# Substitutions in a minibinder against a bacterial DUF1573 protein

An arginine stands out from a strand of the target, a bacterial DUF1573 domain-containing protein, offering both a positive charge and a long flank to lean against. The surrounding strands and loops mix small polar side chains with charged and hydrophobic ones.

Target sequence: MKKIFSVLFIAFSLVTFVSAQEVANGPAITLDKTIHDYGTITQGANGACEFIVTNSGTEPLIISRCKGSCGCTVPKCDKDPIMPGATSEISVKYDTKRIGPINKSVTITSNATNEPTKVIRIKGKVEAKDLGASSGVPVKQPSNGAPTNK

The starting design, a helical minibinder of 73 residues: SERLRRRMERRMEEFLRENGDDANAREMAERFIDFLLQLVEEDPDITEEDAMDLFLRFLAYMAIFMEQQRQNQ

The two are predicted to dock like this:
């Protein structure tokens, strides 16, 4: 009645053995973080950040492509192979002239067996430059006397 | 393409003849060939020459990797 399912359970145990072998063999991509949080930064601030890639596998890791989700997010990846246990830097630069929330991604394509397509993210917020307490409000808010009356 | 695969396979065979026909090295190279062929098909910005350049870089680093393995033996 369920005799075939008993064989499938034994085969499932063998699959876990094979999966462990695949993780132990081949290139593997591991990052120090998958999200970089700029926090709150002022317009025009330095929008550069870095992600550290480690080849946690047993074979050379090659990053073939890094692509940002928009032209405002520009990654740079080294195309030289990363030896087992070695690291490489992915630089990401965000255009901080853009005021508002930051929520962007970078897609990393590689020969990694663990994650051949890896997505990392940047987040934060760009605020307009604060010009002063009394009337330094940027262009967008026409305040006709209301704040000054209080 | 079939032609790109044959180019990479010829270079793989030359590499293995020169550096030792190790079953692990052969399987690594074959997996990387499949990765590059899929990359060229899926990404219109990656040319066949880009893929071949990546493959040659891979072989150069694999030679270094294999030499390090022999010295740790």
């Amino acid at each position: 009645m369920k005799k075939i399912f008993s064989v499938l359970f034994i085969a499932f145990s063998l699959v876990t053995f094979v999966s462990a072998q695949e993780v132990a063999n081949g290139p593997a991509i591991t990052l120090d973080k998958t999200i970089h949080d700029y926090g709150t930064i002022t317009q025009g601030a330095n929008g550069a950040c870095e992600f550290i890639v480690t080849n946690s596998g047993t074979e050379p890791l090659i990053i073939s492509r890094c692509k940002g989700s928009c032209g405002c997010t520009v990654p740079k990846c080294d195309k030289d192979p990363i030896m087992p246990g070695a690291t490489s830097e992915i630089s990401v630069k965000y255009d901080t002239k853009r005021i508002g929330p930051i929520n962007k991604s970078v897609t990393i394509t590689s020969n990694a067996t663990n994650e051949p397509t890896k997505v990392i993210r940047i987040k934060g917020k760009v605020e307009a430059k604060d010009l002063g307490a009394s009337s330094g409000v940027p262009v967008k808010q026409p305040s006709n006397g209301a704040p000054t009356n209080k | 393409s079939e032609r790109l695969r044959r180019r990479m396979e010829r270079r793989m065979e030359e590499f293995l003849r020169e550096n030792g026909d190790d079953a692990n090295a052969r399987e690594m190279a074959e997996r990387f060939i499949d990765f590059l062929l899929q990359l060229v098909e899926e990404d219109p910005d990656i040319t066949e020459e880009d893929a071949m350049d990546l493959f040659l870089r891979f072989l150069a680093y694999m030679a270094i990797f294999m030499e390090q393995q022999r010295q740790n033996q």

All structures and binding outcomes here are computational estimates, and none has been measured. Substitutions are always in the binder, and each mutant is built on the best design so far and compared with it.

## Met28His

The Met28His mutant shows poorer predicted binding. A flexible hydrophobic side chain on helix 2 becomes a polar ring, but neither this mutant nor the start docks reliably, so contacts cannot explain the result.

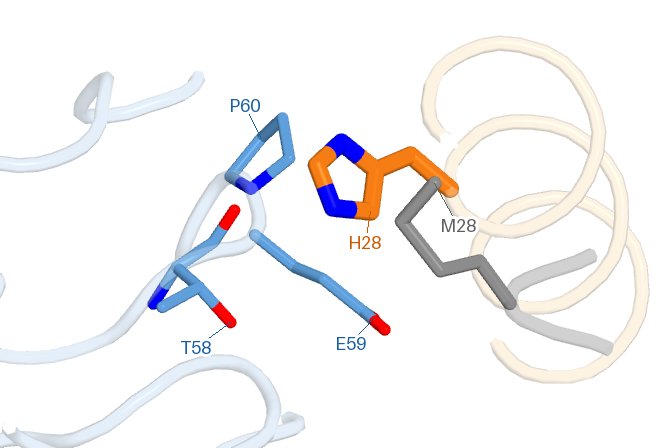
Met28His near target Thr58, Glu59 and Pro60, with the old side chain gray, the new one orange and target residues blue. Only one of the repeated predictions is pictured each time, with dashes for its possible hydrogen bonds; a bond that most other predictions lack is treated as absent in the text.

## Arg57Phe

Carrying Arg57Phe, the binder is predicted to bind less well than the start. Helix 3 trades a positive charge for an aromatic ring, and the binder's placement remains uncertain.

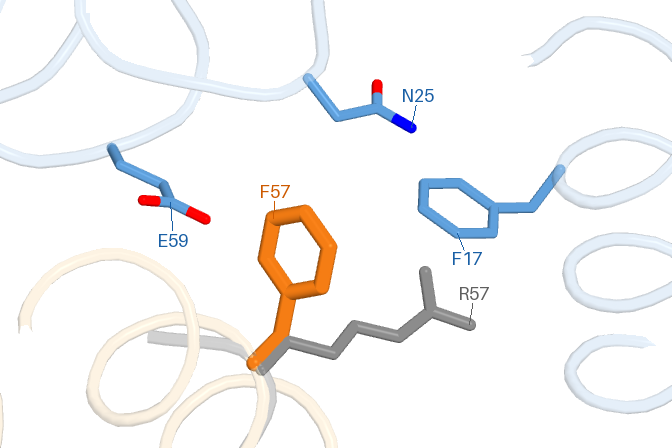
Arg57Phe with target Phe17, Asn25 and Glu59, the old binder superposed on the new pose.

## Asp43Thr

Expected affinity after Asp43Thr is about unchanged. The loop between helices 2 and 3 loses a charge without the binder settling into place, and the start is kept.

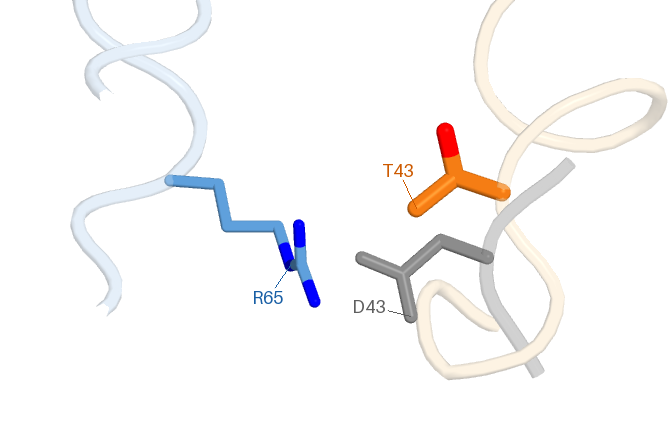
Asp43Thr beside target Arg65.

## Met28Asn/Gln68Trp

For Met28Asn/Gln68Trp, computed affinity is lower than for the start. Helix 2 gains a small amide and helix 3 a bulky indole; their effects cannot be separated, and the docking is unresolved.

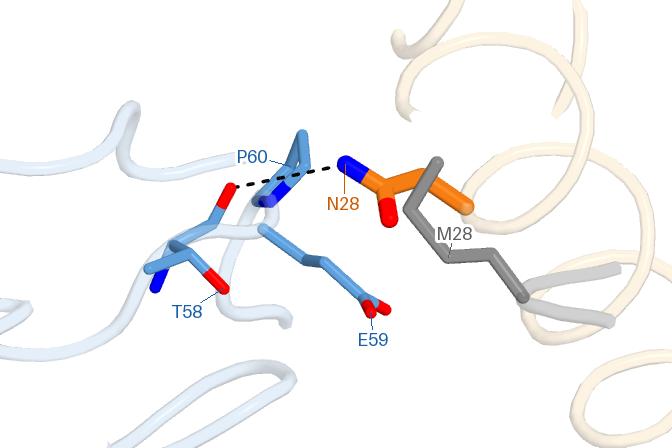
Met28Asn near target Thr58, Glu59 and Pro60.

## Phe65Ile

The Phe65Ile mutant shows weaker modelled binding. A branched side chain replaces a ring late in helix 3, with no trustworthy contacts to interpret.

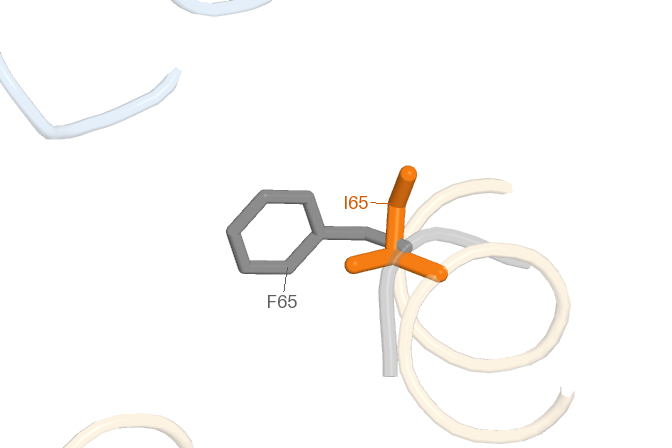
Phe65Ile, the old binder superposed on the new pose, with no target residue close enough to draw.

## Arg31Ile/Asp43Lys

With Arg31Ile/Asp43Lys, predicted binding is impaired. The pair removes a positive charge from helix 2 and reverses a negative one in the loop, but the complex is too uncertain to say which matters.

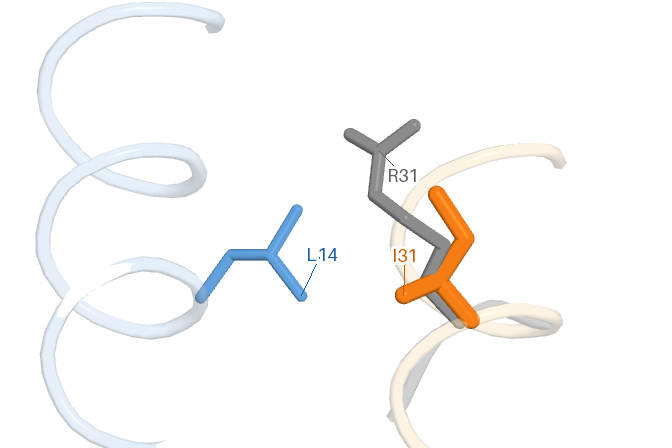
Arg31Ile with target Leu14, the old binder superposed on the new pose.

## Leu54Val/Tyr61Met

Computed affinity after Leu54Val/Tyr61Met is reduced. Both helix 3 side chains shrink, and again no dependable binding mode emerges. The start remains the best design so far.

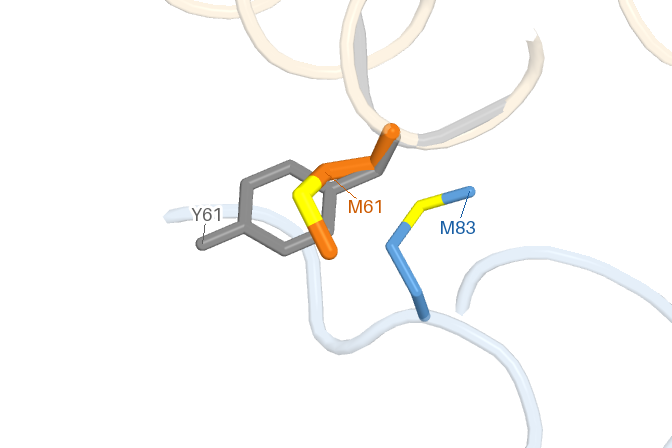
Tyr61Met with target Met83, the old binder superposed on the new pose.

## Leu39Gln

For Leu39Gln, predicted affinity is far higher than for the start. The binder now takes a well-defined position, with Gln39 on helix 2 hydrogen bonding to Ser64 in a target strand. Leucine cannot partner that hydroxyl, so the amide plausibly helps fix the register of the helix. Gln39 is carried forward.

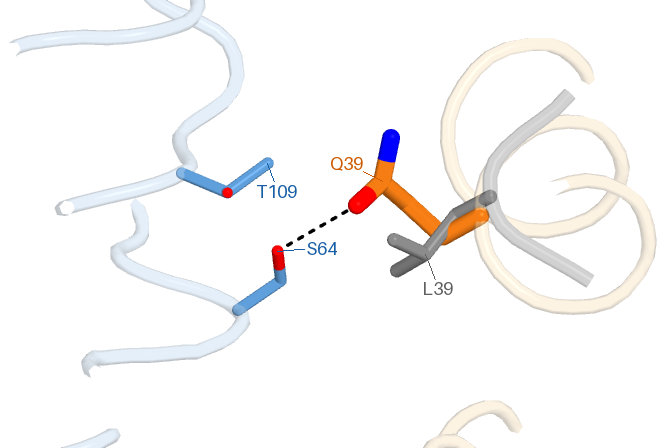
Leu39Gln beside target Ser64 and Thr109.

## Ile46Ser/Arg57Ile

The Ile46Ser/Arg57Ile mutant shows poorer computed binding. In the binder's loop, Ile46 rests against target Arg65, whereas serine finds no lasting partner. On helix 3, Arg57 lies along target Lys79 and forms a salt bridge with target Asp80; isoleucine touches target Pro81 instead.

Binder Leu54 gains contact with target Ile62, but binder Asp45 loses its packing against target Arg65 and its bridge to target Lys67. The lost charge pairs probably contribute, though neither substitution is isolated.

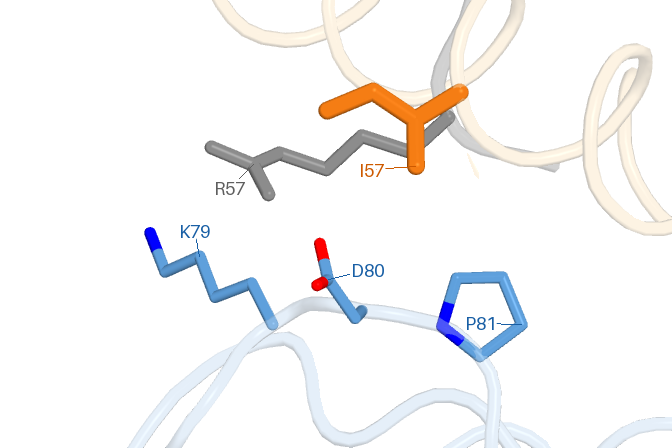
Arg57Ile with target Lys79, Asp80 and Pro81.

## Phe65Ile

Carrying Phe65Ile, now alongside Gln39, the binder is severely impaired in predicted binding. The phenyl ring sits against target Glu59, Pro60, Met83 and Pro84, and with isoleucine the docking becomes uncertain. Prolines pair well with aromatic faces, which may be why a ring suits these target loops.

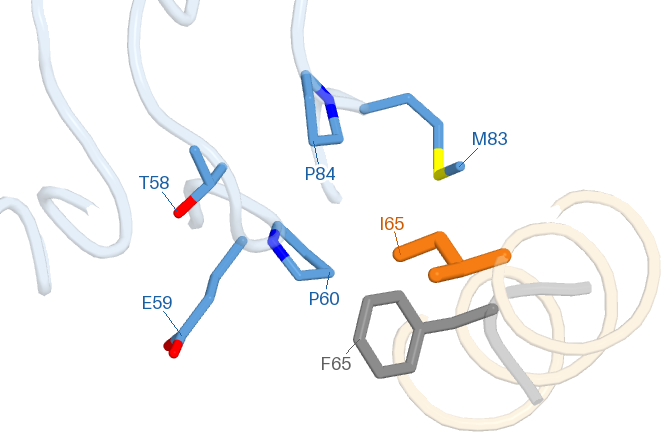
Phe65Ile with target Thr58, Glu59, Pro60, Met83 and Pro84.

## Phe65Leu

Modelled affinity after Phe65Leu is sharply reduced, and the defined binding mode again disappears. Leucine suits a helix better than isoleucine, so the shared problem is probably the missing ring, broad enough to span both target loops.

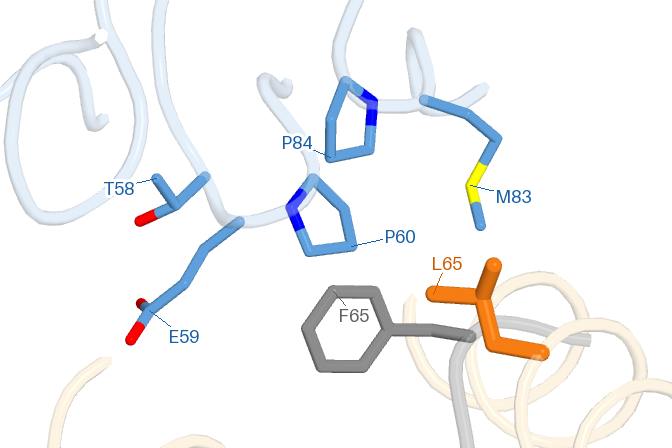
Phe65Leu superposed on the earlier design's pose, with target Thr58, Glu59, Pro60, Met83 and Pro84.

## Asp45Glu/Ile64Trp

For Asp45Glu/Ile64Trp, expected affinity is far lower than for the best design so far. In the binder's loop, Asp45 leans on target Arg65 and forms salt bridges with it and target Lys67, while Ile64 on helix 3 touches target Met83. The mutant cannot be placed reliably. Glutamate keeps the charge but extends it, and tryptophan adds considerable bulk; either could upset the fit.

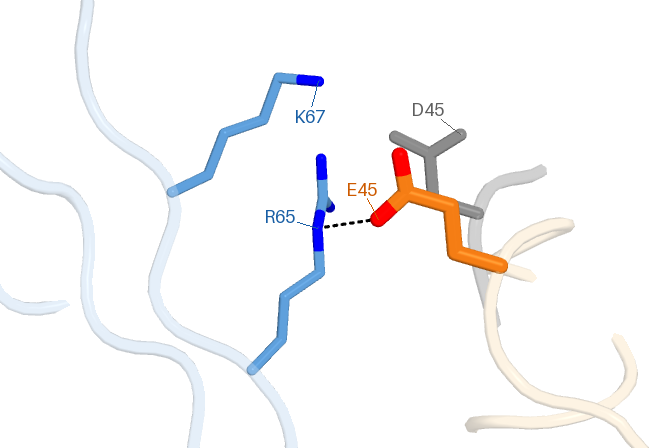
Asp45Glu with target Arg65 and Lys67.

## Arg31Lys

The Arg31Lys mutant shows much poorer predicted binding. Both side chains form a salt bridge from helix 2 to target Glu59, but the surroundings shift. Binder Met28 gains target Pro60, while binder Phe58, Ile64 and Phe65 lose target Ile62, Met83 and Glu59, respectively. Arginine's reach and flat guanidinium may support a seating of helix 3 that charge alone cannot.

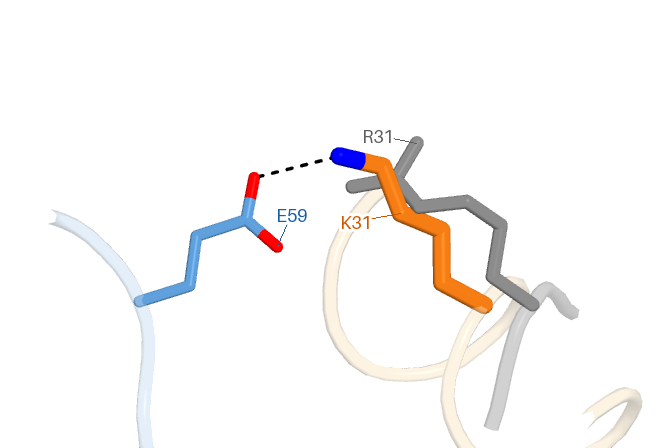
Arg31Lys beside target Glu59.

## Phe32Tyr/Leu54Tyr

Carrying Phe32Tyr/Leu54Tyr, the binder is greatly impaired in computed binding. Phe32 on helix 2 covers target Ile62 and Asn111, and Leu54 on helix 3 meets target Ser64 and Lys79. With the tyrosines, no clear docking survives. A buried hydroxyl at 32 or crowding at 54 could be responsible, but the pair does not distinguish them.

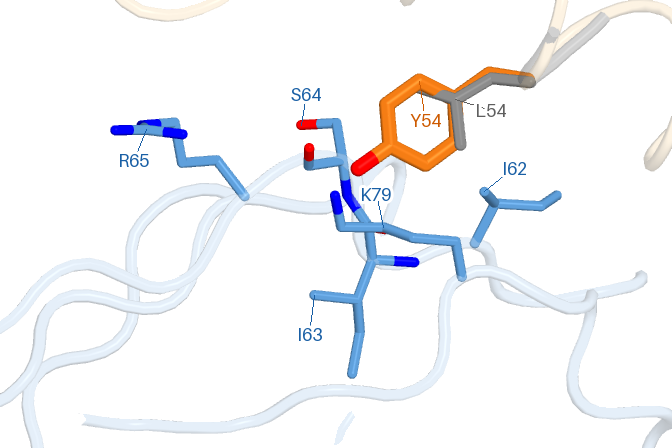
Leu54Tyr superposed on the earlier design's pose, with target Ile62, Ile63, Ser64, Arg65 and Lys79.

## Leu16Phe/Met28Ile

Predicted affinity after Leu16Phe/Met28Ile is greatly improved. Position 16 on helix 1 has no persistent contact with the target before or after, and isoleucine at 28 rests on target Glu59 as methionine does. The new contact is elsewhere, between binder Phe58 and target Pro60. Altered packing within the binder may seat helix 3 better, though neither substitution can take the credit alone. Both are carried forward.

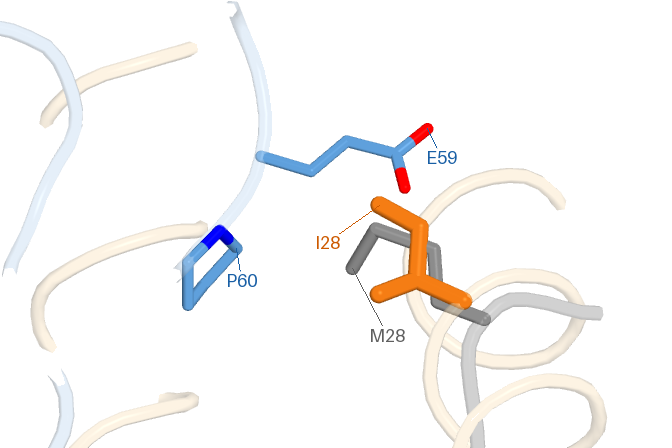
Met28Ile with target Glu59 and Pro60.

## Asp43Trp

For Asp43Trp, modelled affinity is higher than for the best design so far. The loop aspartate both touches target Arg65 and forms a salt bridge with it; tryptophan keeps only the packing. Binder Asp45 also loses its bridge to target Lys67, while binder Gln39 now packs against target Ser64. An indole is a good partner for an arginine's flank and positive charge, which may outweigh the lost ion pairs. Trp43 is carried forward.

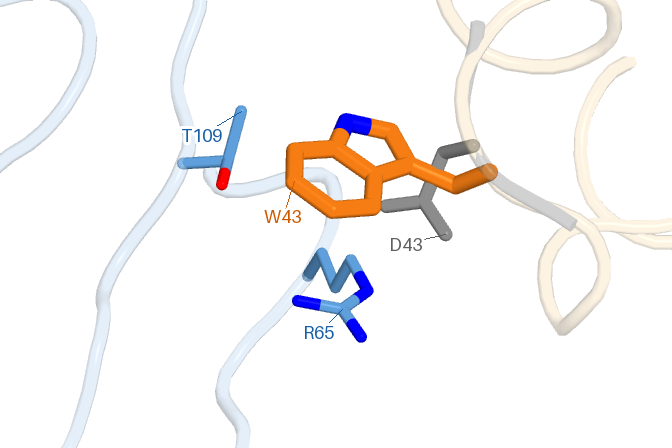
Asp43Trp with target Arg65 and Thr109.

## Gln39Phe

The Gln39Phe mutant shows far weaker expected binding. The ring spreads across target Ser64, Arg65 and Thr109, but glutamine's hydrogen bond to that serine is gone. Together with the starting leucine, this suggests that hydrophobic coverage here cannot replace a polar partner.

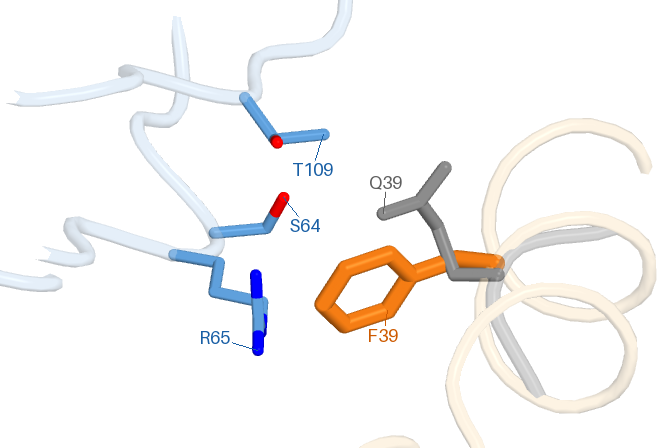
Gln39Phe with target Ser64, Arg65 and Thr109, the old binder superposed on the new pose.

## Asp45Trp

Carrying Asp45Trp, the binder is predicted to bind much less well. Tryptophan still lies against target Arg65 but gives up aspartate's salt bridge to it. Binder Ile46 also loses that arginine, and binder Ile64 loses target Met83. With Trp43 already present, a second indole may crowd the loop while removing the arginine's remaining acidic partner.

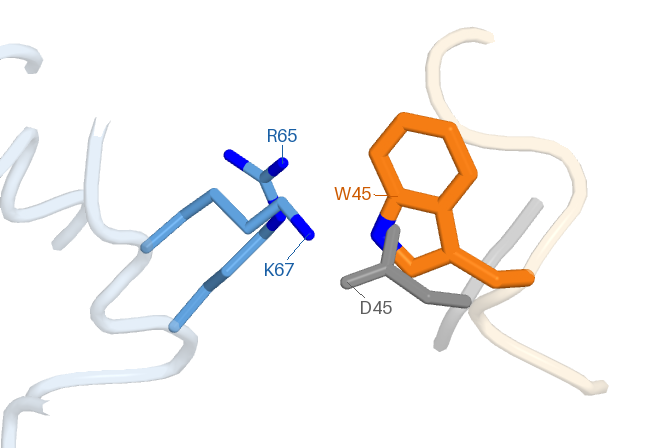
Asp45Trp with target Arg65 and Lys67.

## Phe35Lys

Computed affinity after Phe35Lys is drastically reduced. From helix 2, the phenyl ring covers target Ser64, Ser110 and Asn111, whereas with lysine the binder's position is unresolved. The patch is polar but uncharged, so lysine probably sacrifices a flat packing surface without finding a countercharge.

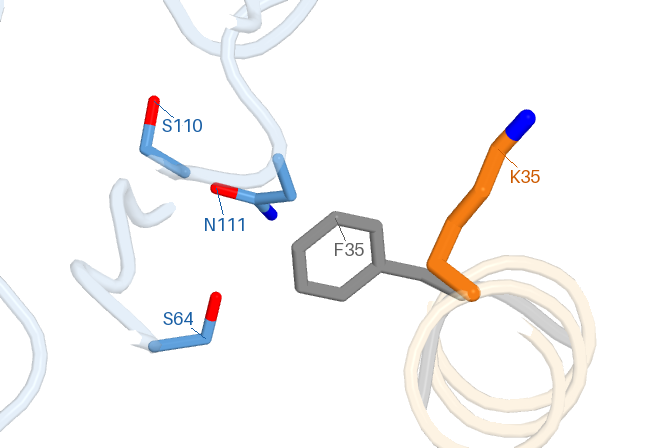
Phe35Lys superposed on the earlier design's pose, with target Ser64, Ser110 and Asn111.

## Leu16Phe/Met28Ile/Leu39Gln/Asp43Trp

The best design overall combines these four substitutions. Its predicted binding is far better than that of the start, and its modelled interface is well defined.

Final sequence: SERLRRRMERRMEEFFRENGDDANAREIAERFIDFLLQQVEEWPDITEEDAMDLFLRFLAYMAIFMEQQRQNQ

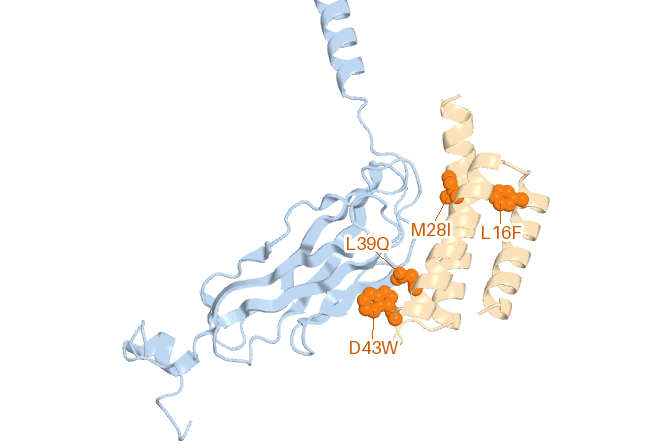
The whole final complex, with the target pale blue, the binder pale orange and the side chains that differ from the start as orange spheres.

The predictions favor a binder that presents helices 2 and 3 and the loop between them. On helix 2, they favor glutamine at 39 to hydrogen bond with target Ser64, phenylalanine at 35 over the neighboring uncharged patch, and arginine at 31 opposite target Glu59. Binder Ile28 and Phe32 add packing, though their individual contributions are not isolated. Around target Arg65, the preferred binder loop divides the work among an indole at 43, a carboxylate at 45 and an aliphatic side chain at 46.

On helix 3, the clearest preference is for phenylalanine at 65, against target Pro60 and Pro84. Binder Arg57 and Tyr61 give target Asp80 a salt bridge and a hydrogen bond, respectively, while binder Leu54, Phe58 and Ile64 supply hydrophobic contact.

The predictions disfavor hydrophobic side chains at 39, aliphatic ones at 65, lysine at 31 or 35, and a second tryptophan in place of the acid at 45. Even a substitution that preserves charge or hydrophobicity can cost a great deal of predicted affinity, so shape appears to matter here alongside chemical class.